Client: My target is an SRPBCC family protein from Bacteroidota, possibly a single domain of it. What is the site like for my 83-residue minibinder?

Target sequence: MKKTITAKRISKQAVIKLNDNIKNIFPLFGAFEERKWAEGWNPELIYPETEKIEEGTTFRTSPTFDGESDYLWIVTKYSTEKKLVRYLVITDDRFWTITVQCFQIDENNTKAQITYSFTGLNKNGNIQNKKALNNMFSKNLKDWENEINQYLKM

Starting binder: MSKEEVVELLRRLRSMSREELVRLIEIAKKEILENSEDFSENSVDIAEEPFSGEDTEEEVEKIFGGIAAFKPLRKLLEILRSQ

Folding the sequences together gives this model.
């Protein structure tokens, strides 16, 4: 009877240190500002009419794995007061949330806490989620930290 | 909403055209404002989750229930279902 349950949820979190004030750092985790530091990131805006990050902002990106359809992204939480943004990403076989919350360390340094929570909808989605999570967190997002800090030096 | 129905609606949502998505999101935001609900209001689990590799099958059933109860997603799926 238990052979019919195929959905799984797995999650990981990383903390990175970024060398600027929180007011300059937090916007860099907005979907359109990520183009400044994430090579190859090319979100296709659907809603709203302009490149504005808000609750309900919707866009597409290309899939990571062969055979997947384009990803649909929806911003489900956006708070400048809490310095928090959450994305929901939907595919045919899996979905996940990405939560970024920033905390001020000092005037010129910010801590960003990034949490991915993957849910597989079937066996294939569960396999792809394990692969994605392992690939992404093999360095605890030090690649993100390095790219952002390099951008900040420009 | 059944597990199969949730899966079908999620796949439909993912595959919707630009025009369909715009209408869906506009309706969802209007319903939230009209009913004084925050579109993101119930995304309140900011507490850190422990580092973990894999969930059990029992959590799988809980996760599907949680997806249907996750208010922003649930609202979108309810609107989509009613069309």
């Amino acid at each position: 009877m238990k052979k019919t349950i195929t959905a799984k949820r797995i999650s990981k979190q990383a903390v990175i240190k970024l060398n600027d004030n929180i007011k300059n750092i937090f916007p860099l985790f907005g979907a359109f500002e990520e183009r400044k530091w994430a090579e190859g990131w090319n979100p296709e805006l659907i809603y709203p009419e302009t490149e504005k990050i808000e609750e309900g902002t919707t866009f597409r990106t290309s899939p990571t794995f062969d055979g997947e359809s384009d990803y649909l992204w929806i911003v489900t939480k956006y708070s400048t007061e809490k310095k928090l943004v959450r994305y929901l990403v939907i595919t045919d076989d899996r979905f996940w949330t990405i939560t970024v919350q920033c905390f001020q360390i000092d005037e010129n340094n910010t801590k960003a806490q990034i949490t991915y929570s993957f849910t597989g909808l079937n066996k294939n989605g569960n396999i792809q989620n394990k692969k994605a999570l392992n690939n992404m967190f093999s360095k605890n997002l030090k690649d993100w930290e390095n790219e952002i800090n390099q951008y900040l030096k420009m | 909403m059944s597990k199969e129905e949730v899966v079908e609606l999620l796949r439909r949502l993912r595959s919707m055209s630009r025009e369909e998505l715009v209408r869906l999101i506009e309706i969802a935001k209007k319903e939230i404002l009209e009913n004084s609900e925050d579109f993101s209001e119930n995304s309140v689990d900011i507490a850190e989750e422990p580092f973990s590799g894999e969930d059990t099958e029992e959590e799988v059933e809980k996760i599907f229930g949680g997806i249907a109860a996750f208010k922003p997603l649930r609202k979108l799926l309810e609107i989509l279902r009613s069309q």

Consultant: The site is mostly beta strand, with hydrophobic side chains among charged residues and bordering loops. The binder meets it with four helices and their connecting loops. Every structure and binding effect here is a computational prediction, not a measurement. Each variant is compared with the baseline, the best design so far, and residues are the binder's unless assigned to the target.

Client: What do Phe70 to Ser, in a loop, and Pro72 to Val, in helix 4, do?

Consultant: They are predicted to improve binding, and both enter the baseline. Ser70 still rests against target Thr76 and adds a hydrogen bond to its backbone. Position 72 leaves that residue for target Glu55 and Gly56, gaining a backbone hydrogen bond to the former. The new bonds may help, although the whole binder also shifts.

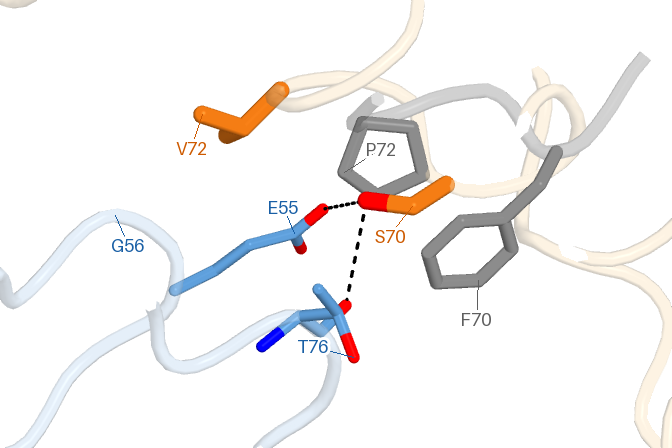
Phe70 to Ser and Pro72 to Val, the old binder overlaid on the new pose, with old side chains gray, new ones orange and target Glu55, Gly56 and Thr76 blue. Only one of the repeated predictions is pictured each time, with dashes for its possible hydrogen bonds; the description keeps to bonds found in a majority of the models.

Client: And the loop mutations Glu48 to Leu and Ser70 to Asn?

Consultant: This variant scores below the baseline. Asn70 keeps serine's contacts, while Leu48 gives up a hydrogen bond to target Thr97 and lies against target Arg9 and Ser117. A hydrophobic side chain may suit those polar neighbours poorly.

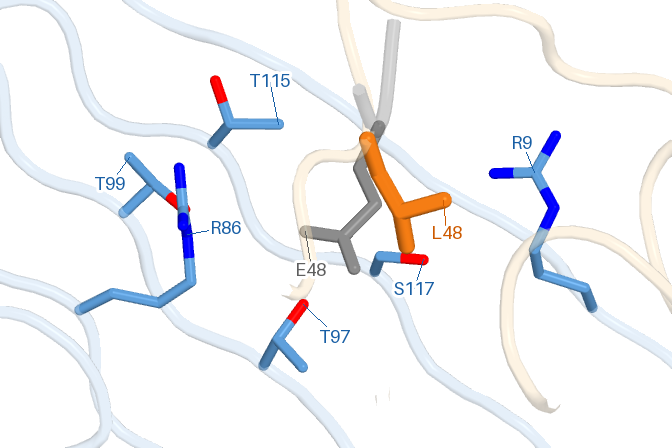
Glu48 to Leu, with target Arg9, Arg86, Thr97 and Ser117.

Client: What about Arg14 to His in helix 1, Arg18 to Met in helix 2, and Val72 to Asn?

Consultant: They are predicted to impair binding severely, leaving no reliable pose. In the baseline, Arg14 forms a salt bridge with target Asp92, Arg18 hydrogen bonds to the backbone of target Leu45, and Val72 touches target Glu55 and Gly56. Disturbing any of these could contribute.

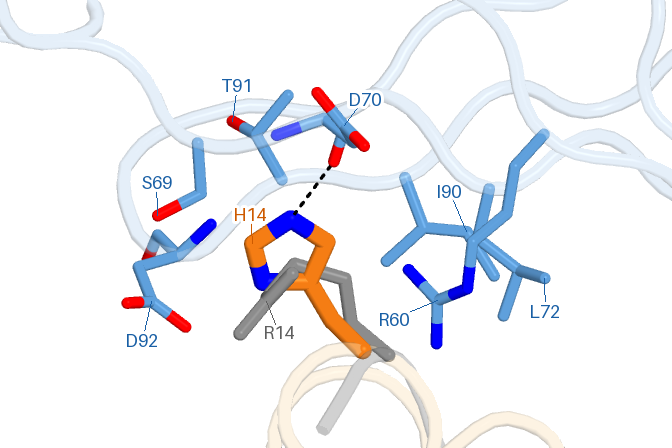
Arg14 to His, with target Arg60, Asp70, Ile90 and Asp92.

Client: How do Leu10 to Gln and Leu13 to His fare in helix 1?

Consultant: They score far below the baseline, and the binder cannot be placed with confidence. Leu10 normally covers target Ile90 and Phe95, and Leu13 meets target Ile74. Polar replacements probably match this greasy surface badly.

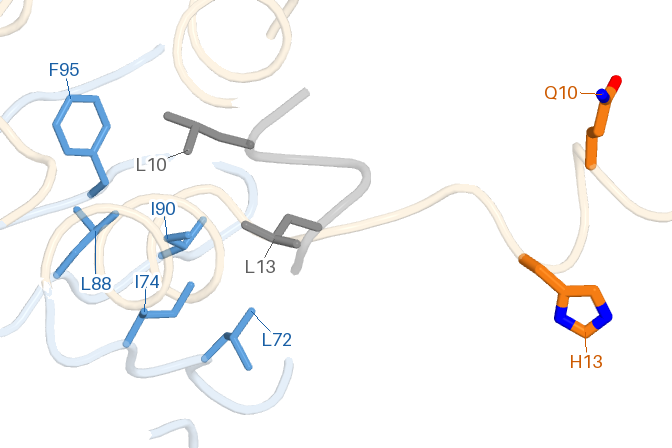
Leu10 to Gln and Leu13 to His, overlaid on the earlier pose, with target Ile74, Ile90 and Phe95.

Client: What happens with the loop mutations Phe51 to Met and Asp55 to Asn?

Consultant: Predicted binding is essentially unchanged, so the baseline stays. Phe51's backbone hydrogen bond to target Ser11 disappears, as does Asp55's faint contact with target Lys8 and Ile10. Neither replacement finds a steady partner, suggesting those contacts contribute little.

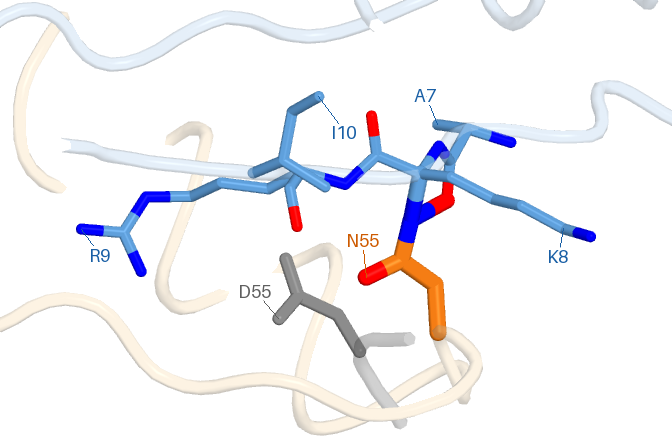
Asp55 to Asn, with target Lys8, Arg9 and Ile10.

Client: And Leu21 to Ala, in helix 2, with Glu48 to Ser?

Consultant: The pair is expected to reduce affinity sharply, and no dependable pose emerges. Alanine is probably too short to fill Leu21's place against target Ile46 and Leu72, while serine may not reach target Thr97 as Glu48 does. Their effects cannot be separated.

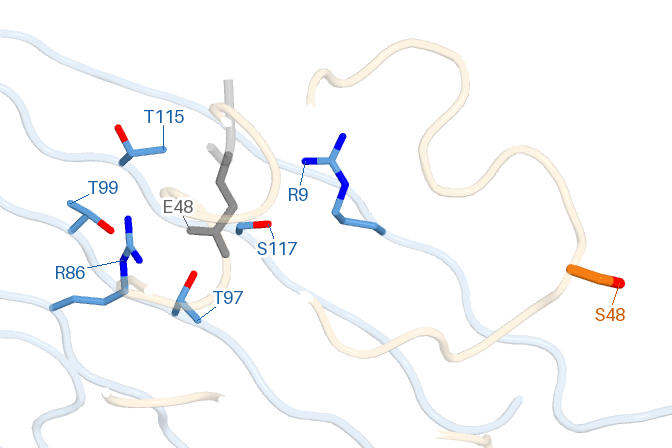
Glu48 to Ser, overlaid on the earlier pose, with target Arg9, Arg86 and Thr97.

Client: What about Arg14 to Asp with Arg18 to Phe?

Consultant: This variant badly underperforms in silico, with its placement uncertain. Aspartate would bring negative charge beside target Asp92, Arg14's salt bridge partner, and phenylalanine's side chain cannot hydrogen bond to the backbone of target Leu45. Both are plausible costs.

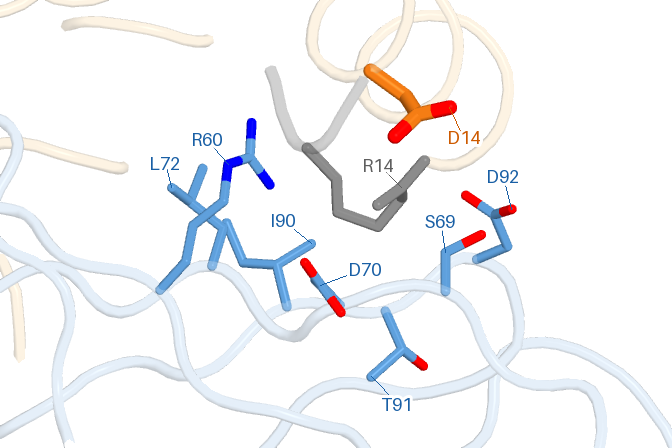
Arg14 to Asp, overlaid on the earlier pose, with target Arg60, Asp70 and Asp92.

Client: How about Pro50 to Lys, in a loop, and Phe64 to Tyr, in helix 3?

Consultant: They score about level with the baseline and are not kept. Tyr64 meets target Phe95 as phenylalanine does, so the hydroxyl seems tolerated. Position 50 loses its packing against target Gln13 and only grazes target Ser11, though new polar contacts elsewhere, to target Lys8 and Arg9, may compensate.

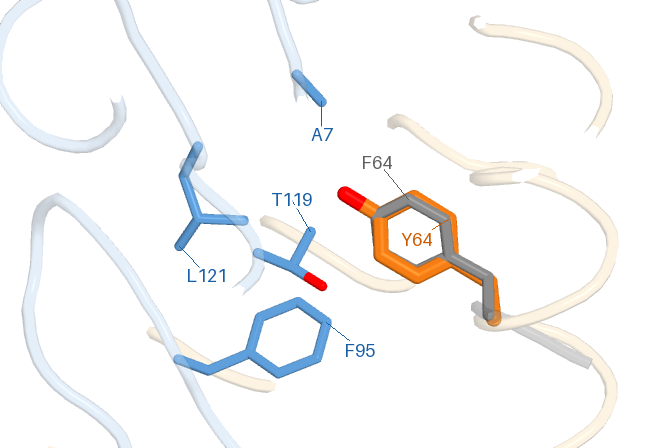
Phe64 to Tyr, with target Ala7, Phe95 and Leu121.

Client: What do Gly53 to Asp and Ser70 to Leu do in the loops?

Consultant: They are predicted to weaken binding. Leu70 loses serine's hydrogen bond and packing at target Thr76, and Asp53 loses glycine's light touch on target Arg9 and Ile10. The binder shifts, perhaps reflecting the missing bond or the loss of glycine's flexibility.

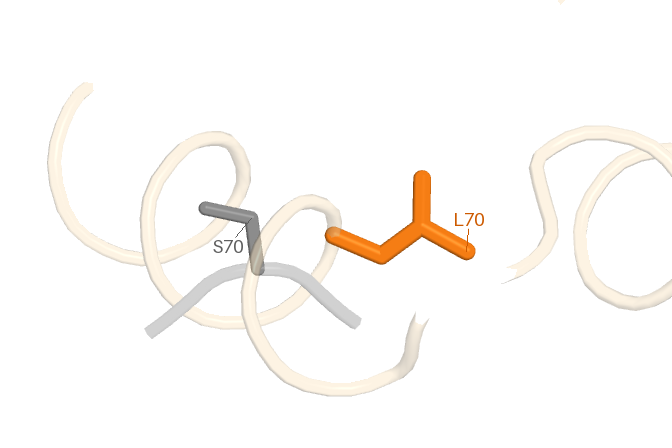
Ser70 to Leu, the old binder overlaid on the new pose, with no target residue near enough to draw.

Client: And Ile25 to Lys, in helix 2, with Asn42 to Glu, in a loop?

Consultant: They are expected to reduce affinity greatly, with no trustworthy pose. Ile25 sits against target Tyr47 and Thr58, whereas Asn42 has no stable partner. Burying lysine's charge is the likelier problem, though it is not tested alone.

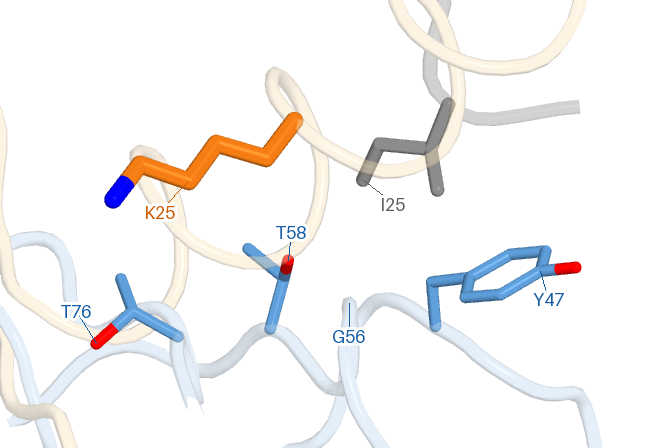
Ile25 to Lys, overlaid on the earlier pose, with target Tyr47 and Thr58.

Client: What about Glu59 to Asp, in a loop, and Ala68 to Leu, in helix 3?

Consultant: This variant outperforms the baseline in silico and replaces it. Neither position steadily touches the target, before or after. Elsewhere, Glu48 gains a salt bridge to target Arg86 and Arg11 settles against target Asp92, while Ser70 and Val72 lose hydrogen bonds. The contacts do not clearly explain the gain.

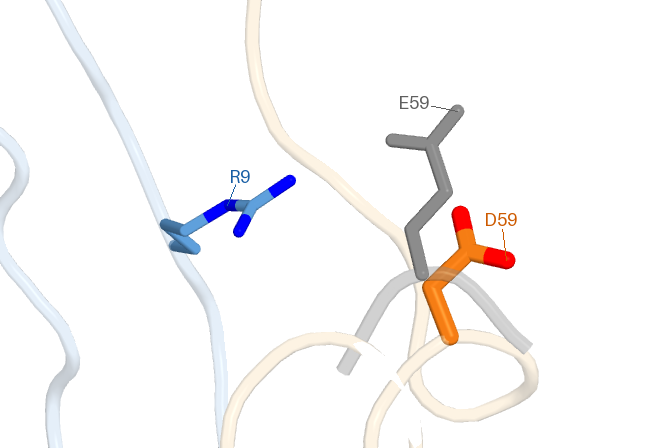
Glu59 to Asp, with target Arg9.

Client: How do Ser15 to Asp, in helix 1, and the loop mutations Met16 to Phe and Gly53 to Gln fare?

Consultant: Together they score far below the baseline and yield no convincing pose. Ser15 brushes target Arg60, Met16's backbone hydrogen bonds to it, and Gly53 grazes target Arg9. These modest contacts hardly explain such a drop; bulkier side chains might distort the loops.

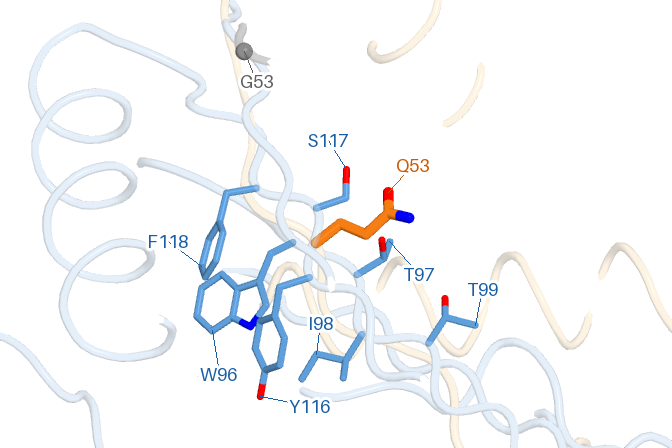
Gly53 to Gln, overlaid on the earlier pose, with target Thr97, Ile98 and Ser117.

Client: And Val6 to Phe, in helix 1, with Asp55 to Leu?

Consultant: That combination is predicted to impair binding. Phe6 gains contact with target Phe95. However, Asp55 in this baseline holds target Arg9 through a salt bridge and a backbone hydrogen bond, whereas Leu55 merely lies along target Ala7, Lys8 and Arg9. The added packing may not repay those polar losses.

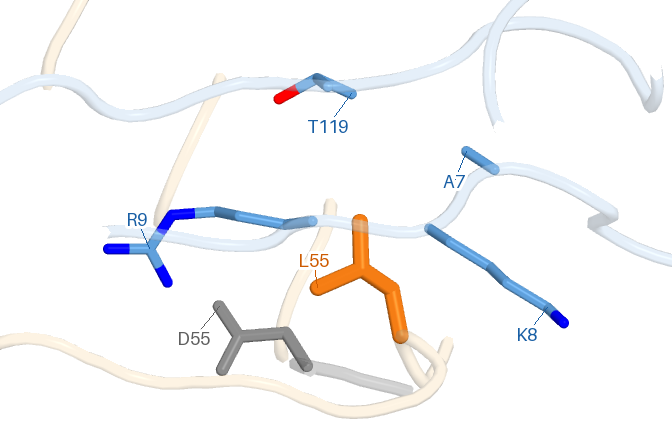
Asp55 to Leu, with target Ala7, Lys8 and Arg9.

Client: What happens with Glu4 to Phe and Arg14 to Phe, in helix 1, plus Phe51 to His?

Consultant: Expected affinity stays about the same, and the baseline stands. Phe14 loses the salt bridge but preserves the packing against target Ile90, Thr91 and Asp92 and the backbone hydrogen bond to target Arg60. Phe4 gains contact with target Ile5, while position 51 leaves target Gln13. Packing may therefore matter more than charge at position 14, unless the other mutations mask a loss.

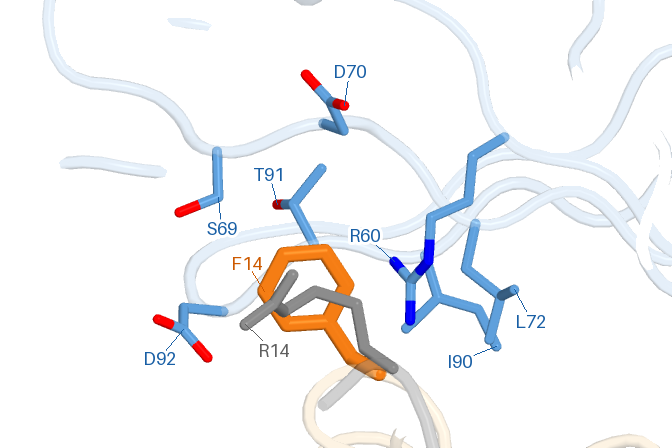
Arg14 to Phe, with target Arg60, Ile90, Thr91 and Asp92.

Client: What about Lys3 to Phe, in helix 1, and Gly66 to Glu, in helix 3?

Consultant: They make no clear difference in silico and are not adopted. Position 3 trades a hydrogen bond to the backbone of target Ile5 for packing against target Ala7, and Glu66 adds a salt bridge to target Arg9. The binder shifts and Phe64 leaves target Phe95, possibly cancelling any gain.

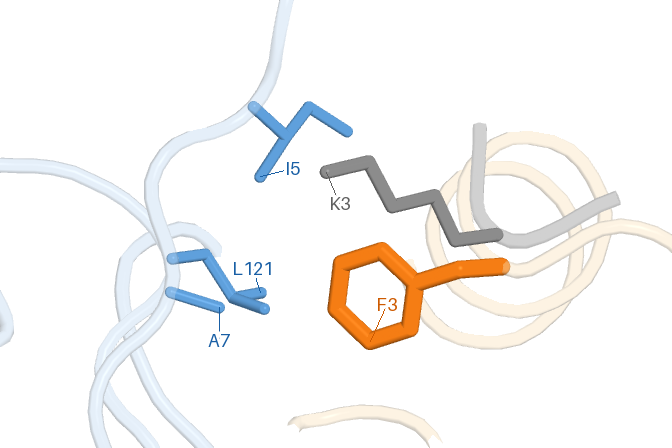
Lys3 to Phe, with target Ile5, Ala7 and Leu121.

Client: And Lys3 to Phe and Gly66 to Glu together with Leu33 to Glu, in helix 2?

Consultant: This set is predicted to strengthen binding, and all three join the baseline. Phe3 now lies against target Ile5 and Leu121, Glu66 hydrogen bonds to target Thr97, and Arg11 gains a salt bridge to target Asp93. Only Leu33 to Glu distinguishes this from the previous variant, so it makes the difference in this setting. Neither residue at position 33 has a steady target contact, suggesting an indirect effect.

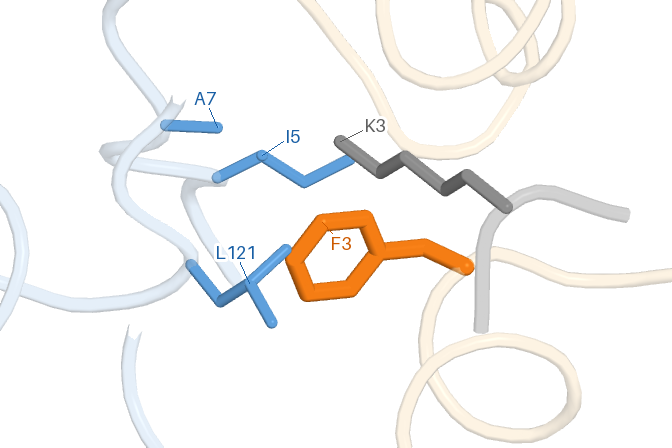
Lys3 to Phe, shown with target Ile5, Ala7 and Leu121.

Client: How about Arg14 to Lys, Val72 to Phe and, in helix 2, Lys29 to Glu?

Consultant: The variant underperforms in silico. Lys29's salt bridge with target Glu54 becomes a close approach of two negative charges, and its hydrogen bond to the backbone of target Glu55 goes. Lys14 still pairs with target Asp92 but loses the bond to target Asp70's backbone, while Phe72 adds contact with target Ile74. Repulsion at position 29 is a plausible cause, though not isolated.

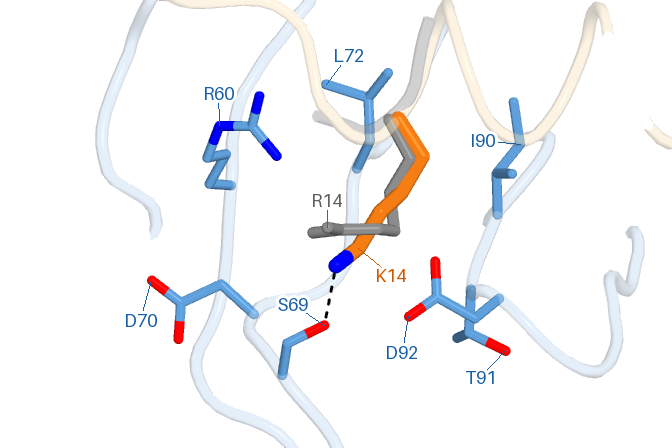
Arg14 to Lys, with target Ser69, Asp70 and Asp92.

Client: What do Arg11 to Lys, in helix 1, and Glu66 to Phe do?

Consultant: They are expected to reduce affinity. Arg11 hydrogen bonds to the backbone of target Asp92 and pairs with target Asp93, whereas Lys11 only skims target Asp92 and Leu121. Phe66 loses the hydrogen bond to target Thr97, and the binder moves. Lysine may lack arginine's reach and bonding geometry, but either mutation could be responsible.

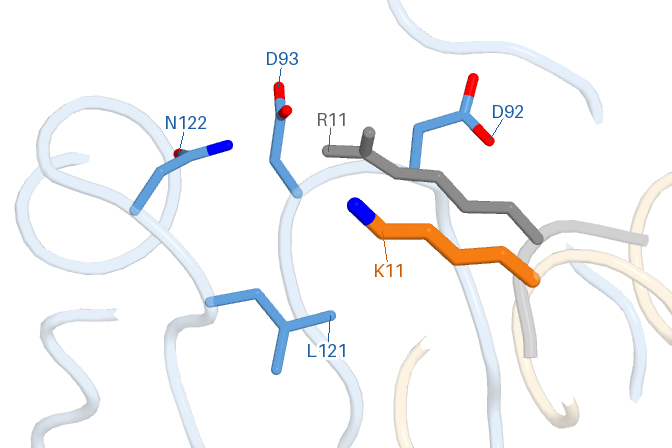
Arg11 to Lys, with target Asp92, Asp93 and Leu121.

Client: Which design is best overall?

Consultant: The one carrying Lys3 to Phe, Leu33 to Glu, Glu59 to Asp, Gly66 to Glu, Ala68 to Leu, Phe70 to Ser and Pro72 to Val. It scores far above the start, with a confidently predicted interface.

Final binder: MSFEEVVELLRRLRSMSREELVRLIEIAKKEIEENSEDFSENSVDIAEEPFSGEDTEEDVEKIFGEILASKVLRKLLEILRSQ

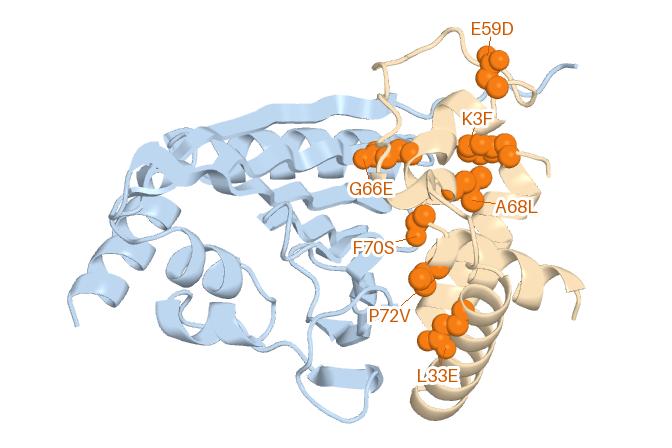
The whole final complex, target pale blue and binder pale orange, with side chains that differ from the start as orange spheres.

Client: So what does this target want from a binder?

Consultant: The predictions favor a hydrophobic centre: Leu10 on target Ile90, Leu21 on target Ile46 and Leu72, Ile25 on target Tyr47, and Ile67 with an aromatic residue at 64 on target Phe95. Phe3 extends this packing to target Ile5 and Leu121, and compact Ser70 and Val72 fit beside target Thr76 and Gly56.

Around that centre, they favor matched polar partners: Arg11 and Arg14 at target Asp93 and Asp92, Arg18 at the backbone of target Leu45, Lys29 at target Glu54, and Glu66 at target Thr97. Position 14 may also accept an aromatic ring that preserves its packing, and positions outside the interface, such as 33, can matter.

Since the mutations come in groups, the cautions are inferences. The predictions argue against polar or much smaller residues in the hydrophobic centre, acidic residues facing target Asp92 or Glu54, and hydrophobic replacements for the polar side chains at binder positions 48, 55, 66 and 70.